The target is the bacterial HTH-type transcriptional regulator CymR.

Target sequence: MTVIFSKKCEYGMQAVLYLAANNKDTTKSSDQISRALKIPKEFISKILQSLRNSGLIFSTKGKSGGFGLAKDPSQIKLIDIVQAIDGLEMFNSCVLGFPECSPDTPCPVHDSWGALRTKAFEMLSTETLDQLKDKTLTKIKTLQQE

Starting minibinder sequence: SRRGREALRDFQAAVRTFRRQGKSRETALFEALILALIFYSDSPELRRRAERLGAEPPPENQEILRRLLAEFFRRHGLPPSSAQ

The two are predicted to dock like this:
Amino acid sequence: MTVIFSKKCEYGMQAVLYLAANNKDTTKSSDQISRALKIPKEFISKILQSLRNSGLIFSTKGKSGGFGLAKDPSQIKLIDIVQAIDGLEMFNSCVLGFPECSPDTPCPVHDSWGALRTKAFEMLSTETLDQLKDKTLTKIKTLQQE
Amino acid sequence: SRRGREALRDFQAAVRTFRRQGKSRETALFEALILALIFYSDSPELRRRAERLGAEPPPENQEILRRLLAEFFRRHGLPPSSAQ
């Protein structure tokens, strides 16, 4: 099965989680982020730009410049990252591709997919970054013990 | 095209990065191909196919992905060998 998030969103989530986990009022350069996440700099830089343009992260200039979280991790939700990277149109689009699919002119699976999209949106809107940071650190410890 | 040249530049840099990380040449090329298609293709269908092929790639998917990237570079006026 294809994952719920695009590869770009996965990178975006990894970058934001990395910054949250290493947020001691310091910034991280694109090189540091690239090395830490093992994502090529040229591609992670595009992701960082999208995150900055959305207001989720900030950047500083100069040779000691870098990126940091623009908001407290408790104020950043998964849906915010999805919006910054891919936008939210997928939650309003017909799964079969029909234009203007609606309750008045439904496609064959409109109601079923409508409920699923609503549940997915609710799930992404509920989890905050600080909650995910804690779960991520627990997961990493578990993987390192194997 | 300019987009095609950028895609090639970033692909080659990604191959070098993955090789420095200790990945085999084949793995580095495969992973770099997936990223180039995902970030630079203007076809939503091609991007989705690259996402699927990259998630759990059997050997035949790697060859399919190589052919798709070669087609992408050809569309942008670059030699298919640039995708190797």

All structures and binding outcomes here are computed predictions, not experimental measurements.

## Candidate 1

The binder's Ile38 rests against target Lys7 and Lys8, while its loop residue Ser41 makes no lasting contact. Could Ile38Val + Ser41Gly give a tighter hold?

Yes, the predicted hold is tighter, and this becomes the working design. The smaller Val38 still reaches both lysines, while binder Glu51 loses target Ser6 and Lys7. These contacts do not explain the gain.

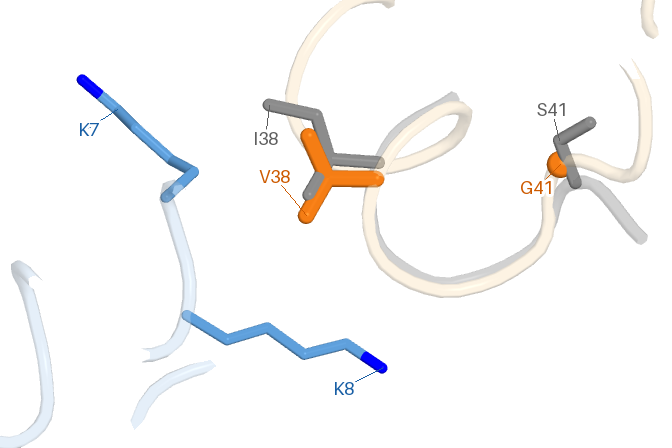
Ile38Val + Ser41Gly near target Lys7 and Lys8, with old side chains gray, new ones orange and target residues blue. Dashes in these pictures mark polar contacts in a single prediction; only those that persist from model to model count as bonds in the text.

## Candidate 2

In the binder's first helix, Asp10 touches target Glu42 and Phe43 and forms a salt bridge with Lys46. Binder Ala14 sits against target Pro40 and Phe43. How would Asp10Trp + Ala14His change engagement?

It greatly weakens predicted engagement, leaving no reliable bound arrangement. Losing the charge pair could be responsible, as could crowding from either bulky ring.

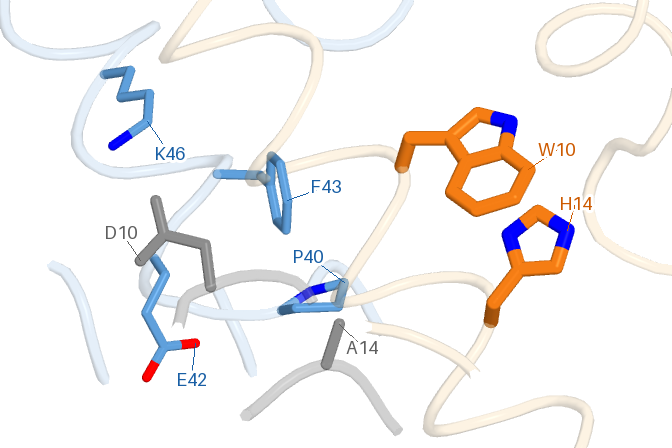
Asp10Trp + Ala14His overlaid on the earlier pose, with target Pro40, Glu42, Phe43 and Lys46.

## Candidate 3

Binder Phe18 meets target Pro40, and Phe39, in the binder's second helix, lies among target Lys8, Phe43, Lys46 and Ile47. Is Phe18Trp + Phe39Asp beneficial, detrimental or neutral?

It is predicted to be strongly detrimental, and the binder cannot be placed with confidence. Burying a charge against nonpolar side chains is probably costly, though the larger ring at 18 may contribute.

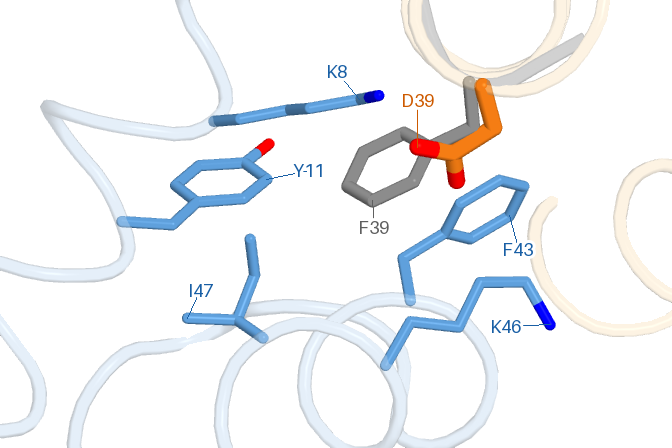
Phe39Asp overlaid on the earlier pose, with target Lys8, Tyr11, Phe43, Lys46 and Ile47.

## Candidate 4

Binder Leu35 nestles against target Tyr11, Pro40 and Phe43, sharing the last with binder Phe39. Does Leu35Met + Phe39Trp make the binder less effective?

Yes, much less effective in the model, with no dependable pose. Both replacements are hydrophobic, which suggests that this patch also demands a particular shape.

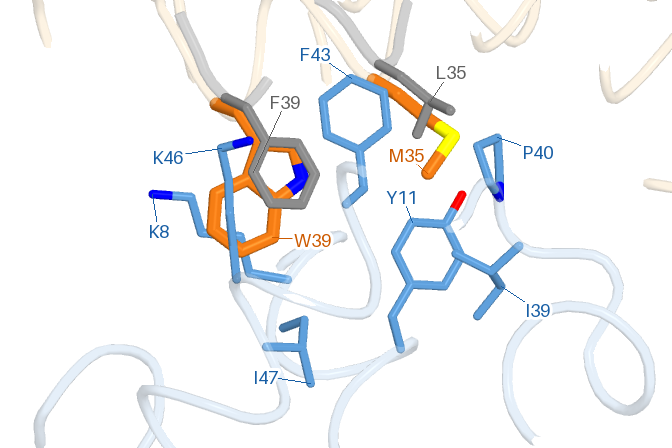
Leu35Met + Phe39Trp among target Tyr11, Pro40, Phe43 and their neighbors.

## Candidate 5

In the binder's first helix, Phe11 only grazes target Phe43, and Thr17 leans on target Pro40. Could Phe11Ile + Thr17Met tighten the hold?

No, the computed hold is far looser. Ile11 has no steady partner, while Met17 spreads over target Lys38, Ile39 and Pro40. Binder Glu51 regains its contacts, but binder Ala13 loses target Glu42 and Ala14 loses target Phe43. Either swap may have shifted how the helix sits.

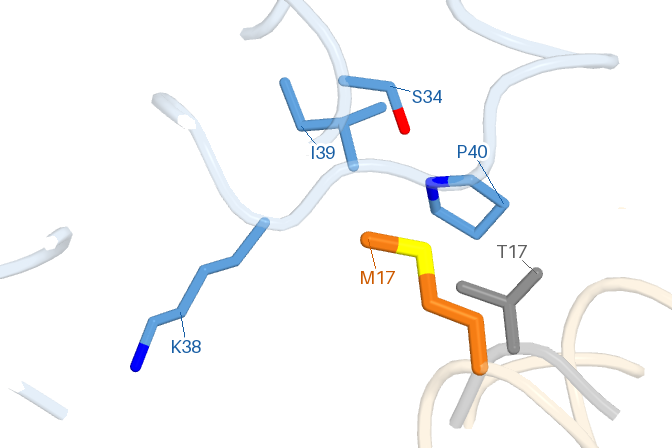
Thr17Met beside target Ser34, Lys38, Ile39 and Pro40.

## Candidate 6

Neither Thr27, in the binder's second helix, nor its terminal Gln84 consistently touches the target. How would Thr27Glu + Gln84Asn change engagement?

It strengthens predicted engagement, and both swaps join the working design. The new residues also stay off the target. Elsewhere, binder Glu51 recovers target Ser6 and a hydrogen bond to the Lys7 backbone, while binder Val38 leaves that lysine. The benefit is presumably indirect.

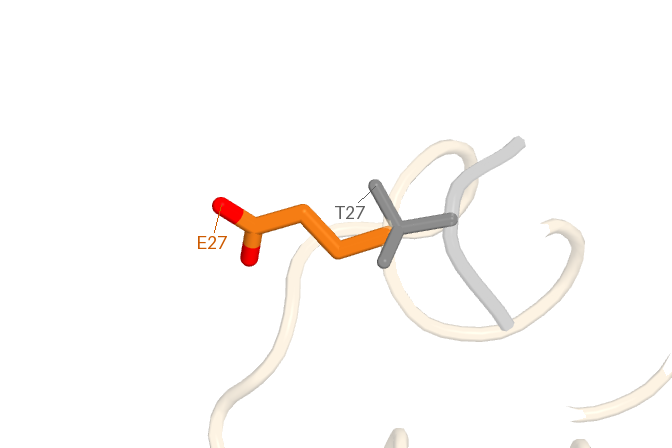
Thr27Glu, with no target residue near enough to draw.

## Candidate 7

Binder Phe11 brushes target Phe43, and Leu53, in the binder's third helix, has no regular target contact. Would you call Phe11Tyr + Leu53Ala beneficial, detrimental or neutral?

The prediction is roughly neutral, so the working design stands. Tyr11 brushes the same target ring and Ala53 stays clear, consistent with a largely undisturbed interface.

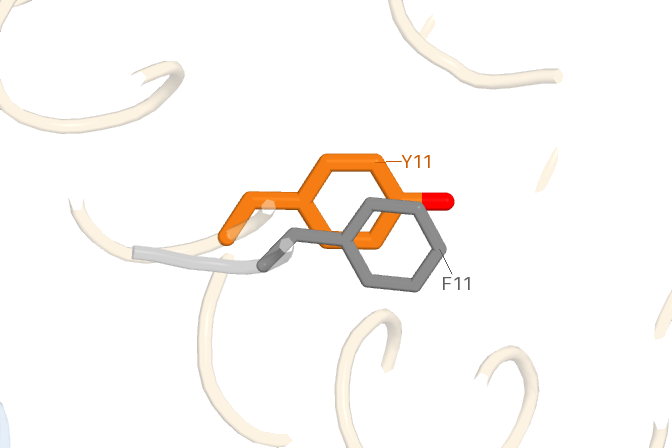
Phe11Tyr, with no target residue within drawing range.

## Candidate 8

Glu51, in the binder's third helix, lies against target Ser6 and Lys7 and hydrogen-bonds to the latter's backbone. Binder Phe11 skims target Phe43. Does Phe11Val + Glu51Leu render binding less effective?

Yes, predicted binding is far poorer, and the placement is uncertain. A leucine side chain cannot make that hydrogen bond, though removing the ring at 11 might also unsettle the binder's own packing.

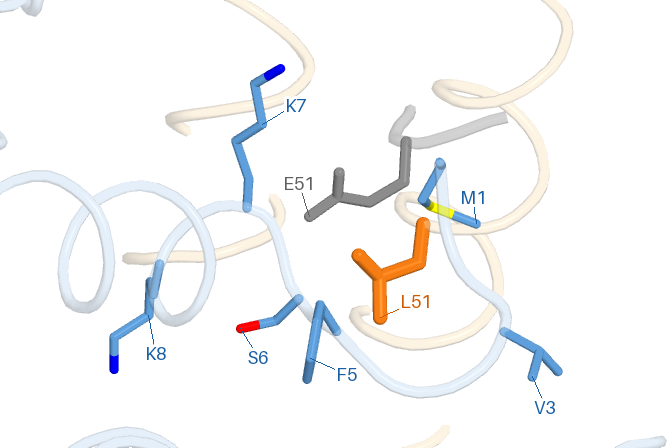
Glu51Leu near target Met1, Val3, Phe5, Ser6, Lys7 and Lys8.

## Candidate 9

Binder Thr17 touches target Pro40, while binder Gln21 rests on target Lys38 and hydrogen-bonds to its backbone. Could Thr17Ile + Gln21Glu give a firmer grip?

No, the modelled grip is much looser, and no convincing complex emerges. Glutamate may look attractive beside a lysine, but unlike glutamine it cannot donate a hydrogen bond to a backbone carbonyl. Extra bulk at 17 is another possible cause.

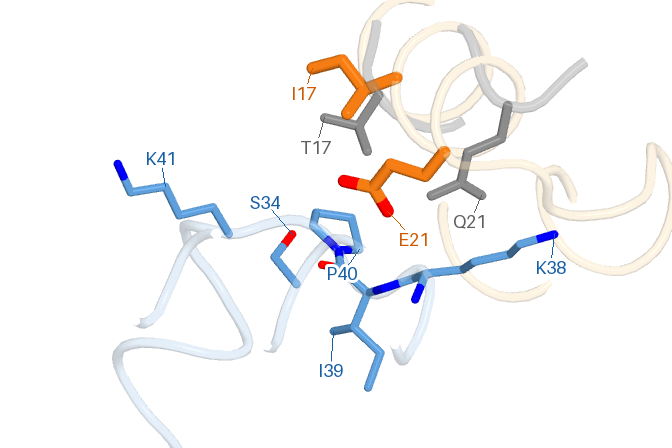
Thr17Ile + Gln21Glu overlaid on the earlier pose, with target Ser34 and Lys38 through Lys41.

## Candidate 10

Binder Ala55 just reaches target Met1, and the binder's loop residue Pro58 has no stable target contact. What would Ala55Ser + Pro58Thr do to engagement?

It strengthens computed engagement, and the working design takes both swaps. Neither new residue settles against the target, so direct contacts offer no explanation.

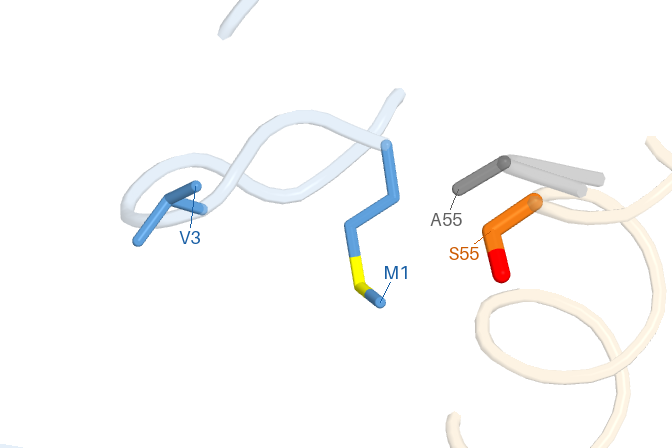
Ala55Ser near target Met1 and Val3.

## Candidate 11

Binder Glu51 now touches target Met1, Ser6 and Lys7, keeping its backbone hydrogen bond, and binder Thr17 still meets target Pro40. Is Thr17Met + Glu51Phe helpful, harmful or neutral?

It is predicted to be very harmful. Met17 covers target Lys38 through Pro40, Phe51 spreads across target Thr2, Val3, Phe5, Ser6, Lys7 and Glu10, and binder Val38 regains target Lys7. However, the hydrogen bond from 51 disappears, and binder Gln21 loses target Lys38 entirely. Broader contact apparently does not repay the lost backbone bonds.

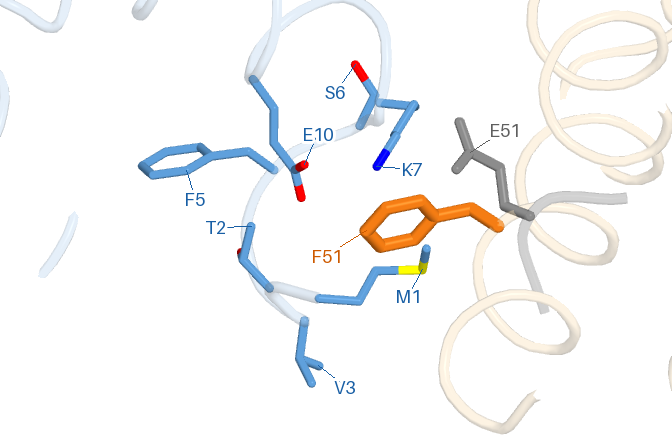
Glu51Phe among target Thr2, Val3, Phe5, Ser6, Lys7 and Glu10.

## Candidate 12

Gln62, in the binder's fourth helix, and Ser81, in its tail, lack steady target partners. Does Gln62Ala + Ser81Glu make the binder less effective?

No, it is expected to be about equally effective, and the swaps are not kept. Both positions remain off the interface, which probably explains the tolerance.

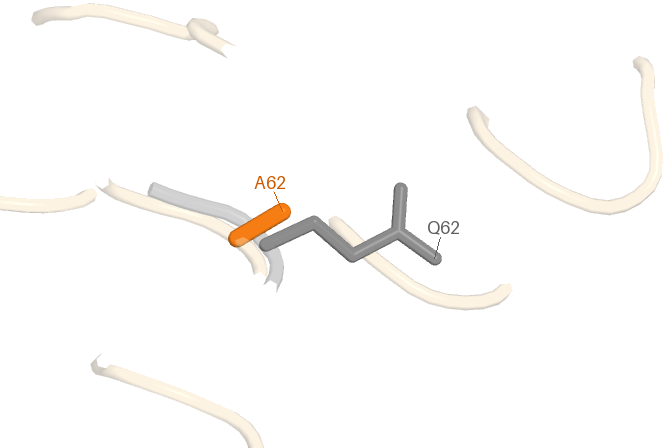
Gln62Ala, with no target residue close enough to show.

## Candidate 13

Binder Asp10 pairs with target Lys46, and binder Leu35 fits against target Lys7, Tyr11, Pro40 and Phe43. Could Asp10Glu + Leu35Ala improve the hold?

No, the predicted hold is far looser, without a trustworthy pose. Alanine probably leaves a gap in the hydrophobic contact, and the longer glutamate may misplace the salt bridge despite keeping its charge.

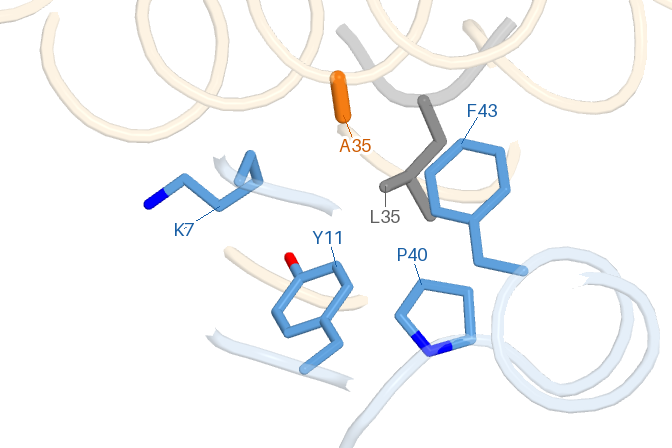
Leu35Ala facing target Lys7, Tyr11, Pro40 and Phe43.

## Candidate 14

Binder Phe18 presses on target Pro40, whereas binder Arg52 has no persistent target contact. How would Phe18Asn + Arg52Glu alter engagement?

It sharply weakens modelled engagement. Asn18 hardly reaches the proline, and Glu52 finds no partner. Binder Gln21 loses its hydrogen bond, Leu35 loses target Lys7, and Glu51 loses target Met1. A small polar group likely covers proline poorly, although the charge reversal could also matter.

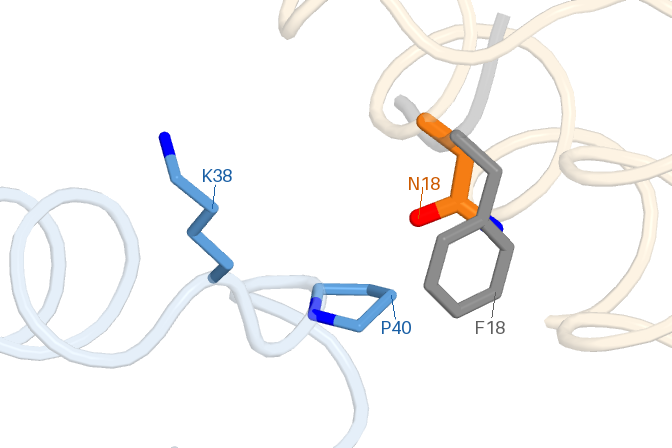
Phe18Asn beside target Lys38 and Pro40.

## Candidate 15

Binder Phe39 is surrounded by target Lys8, Tyr11, Phe43, Lys46 and Ile47, and binder Glu51 bonds to the target's Lys7 backbone. Which word fits Phe39Ile + Glu51Arg: beneficial, detrimental or neutral?

Detrimental, and severely so in the prediction, which yields no clear binding position. Isoleucine may underfill the ring's space, and arginine's side chain cannot stand in as a hydrogen-bond acceptor.

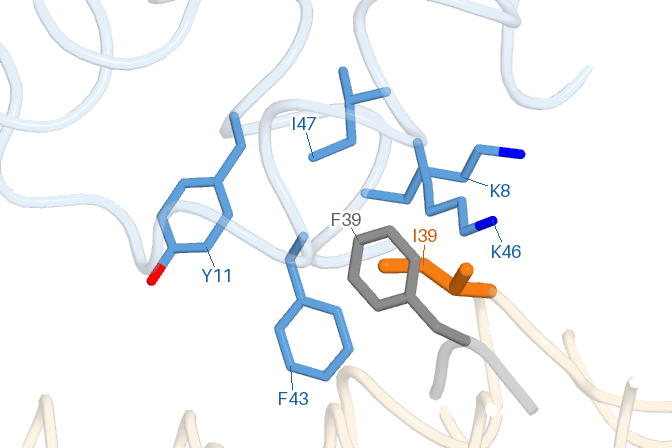
Phe39Ile among target Lys8, Tyr11, Phe43, Lys46 and Ile47.

## Candidate 16

Binder Glu26 makes no lasting target contact, while Glu51 spans target Met1, Ser6 and Lys7. Does Glu26Ala + Glu51Asp leave the binder less effective?

No, predicted binding is about the same, and the working design stays. Asp51 lies against only target Ser6 but retains the bond to the Lys7 backbone. The acidic group therefore seems to matter more than side-chain length.

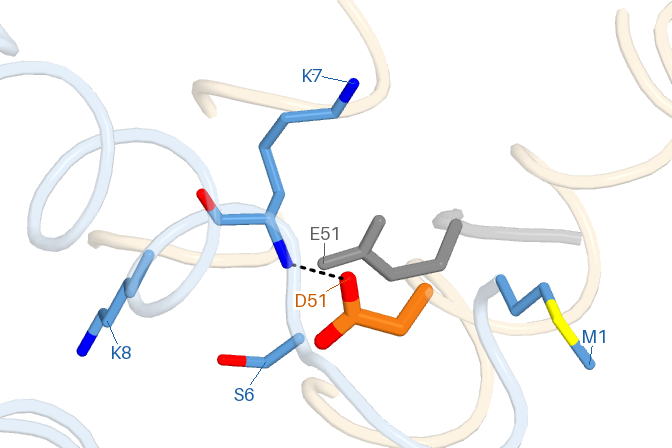
Glu51Asp near target Met1, Ser6, Lys7 and Lys8.

## Candidate 17

Binder Phe18 covers target Pro40, and binder Glu51 holds the target's Lys7 backbone. Could Phe18Leu + Glu51Asp tighten the grip?

No, the computed grip is looser. Leu18 still meets the proline, and Asp51 keeps the hydrogen bond along with target Met1 and Ser6. Yet binder Gln21 loses its hydrogen bond, Leu35 loses target Lys7, and Phe39 loses target Tyr11. Since candidate 16 tolerates Asp51, suspicion falls on Leu18, which may seat against proline less well than a flat aromatic ring.

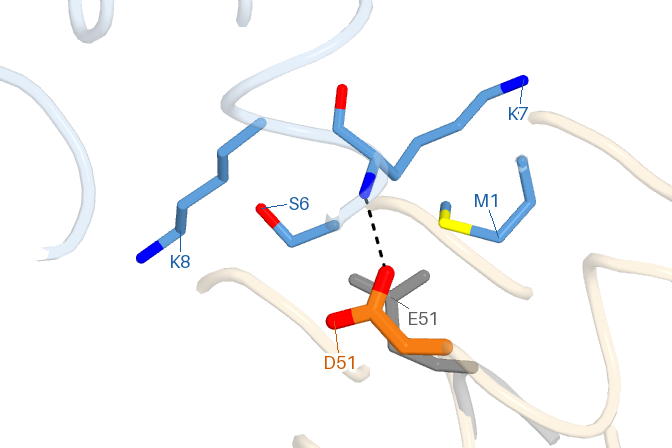
Glu51Asp in this candidate, alongside target Met1, Ser6, Lys7 and Lys8.

## Candidate 18

Binder Ala14 and Leu35 both contact target Pro40 and Phe43, with Leu35 also reaching target Lys7 and Tyr11. How would Ala14Gly + Leu35Phe change engagement?

It weakens predicted engagement greatly. Gly14 scarcely meets the proline, while Phe35 touches target Tyr11, Ile39, Pro40 and Phe43. Binder Ile34 picks up target Lys7, but binder Phe39 loses target Tyr11. Glycine may leave a hollow and loosen the helix, and the larger ring may displace its neighbors.

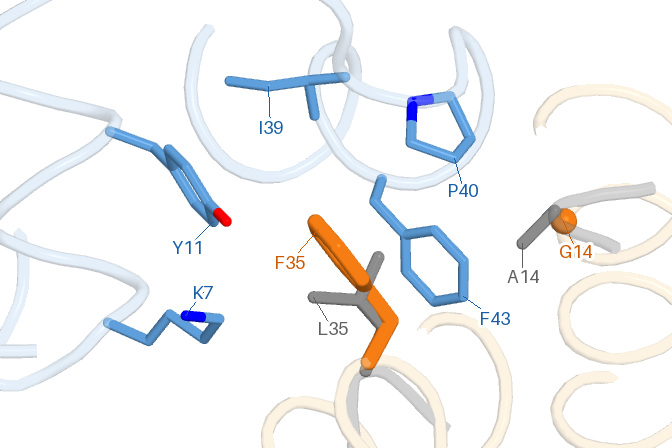
Ala14Gly + Leu35Phe against target Lys7, Tyr11, Ile39, Pro40 and Phe43.

## What CymR wants from a binder

The best design overall is candidate 10, carrying Thr27Glu + Ile38Val + Ser41Gly + Ala55Ser + Pro58Thr + Gln84Asn. It is predicted to bind far better than the start, with a confidently modelled interface.

Final sequence: SRRGREALRDFQAAVRTFRRQGKSREEALFEALILALVFYGDSPELRRRAERLGSEPTPENQEILRRLLAEFFRRHGLPPSSAN

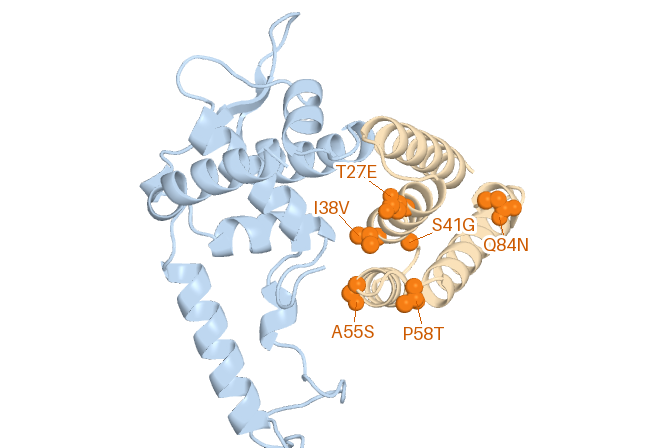
The final complex, with the target pale blue, the binder pale orange and side chains that differ from the start as orange spheres.

The predictions favor a closely fitted hydrophobic surface over target Tyr11, Pro40, Phe43 and Ile47. The binder supplies it with small Ala14, compact Thr17, medium-sized Leu35 and aromatic Phe18 and Phe39. Around these, the favored polar contacts are binder Asp10 and Tyr40 with target Lys46, a hydrogen-bond donor at binder position 21 for the target's Lys38 backbone, and glutamate or aspartate at 51 for its Lys7 backbone.

The predictions disfavor candidates that resize the central side chains, make them polar or trade backbone hydrogen bonds for bulk. The modelled gains come from swaps at or beyond the edge of the interface. Because every candidate pairs its swaps, each position's preference remains an inference.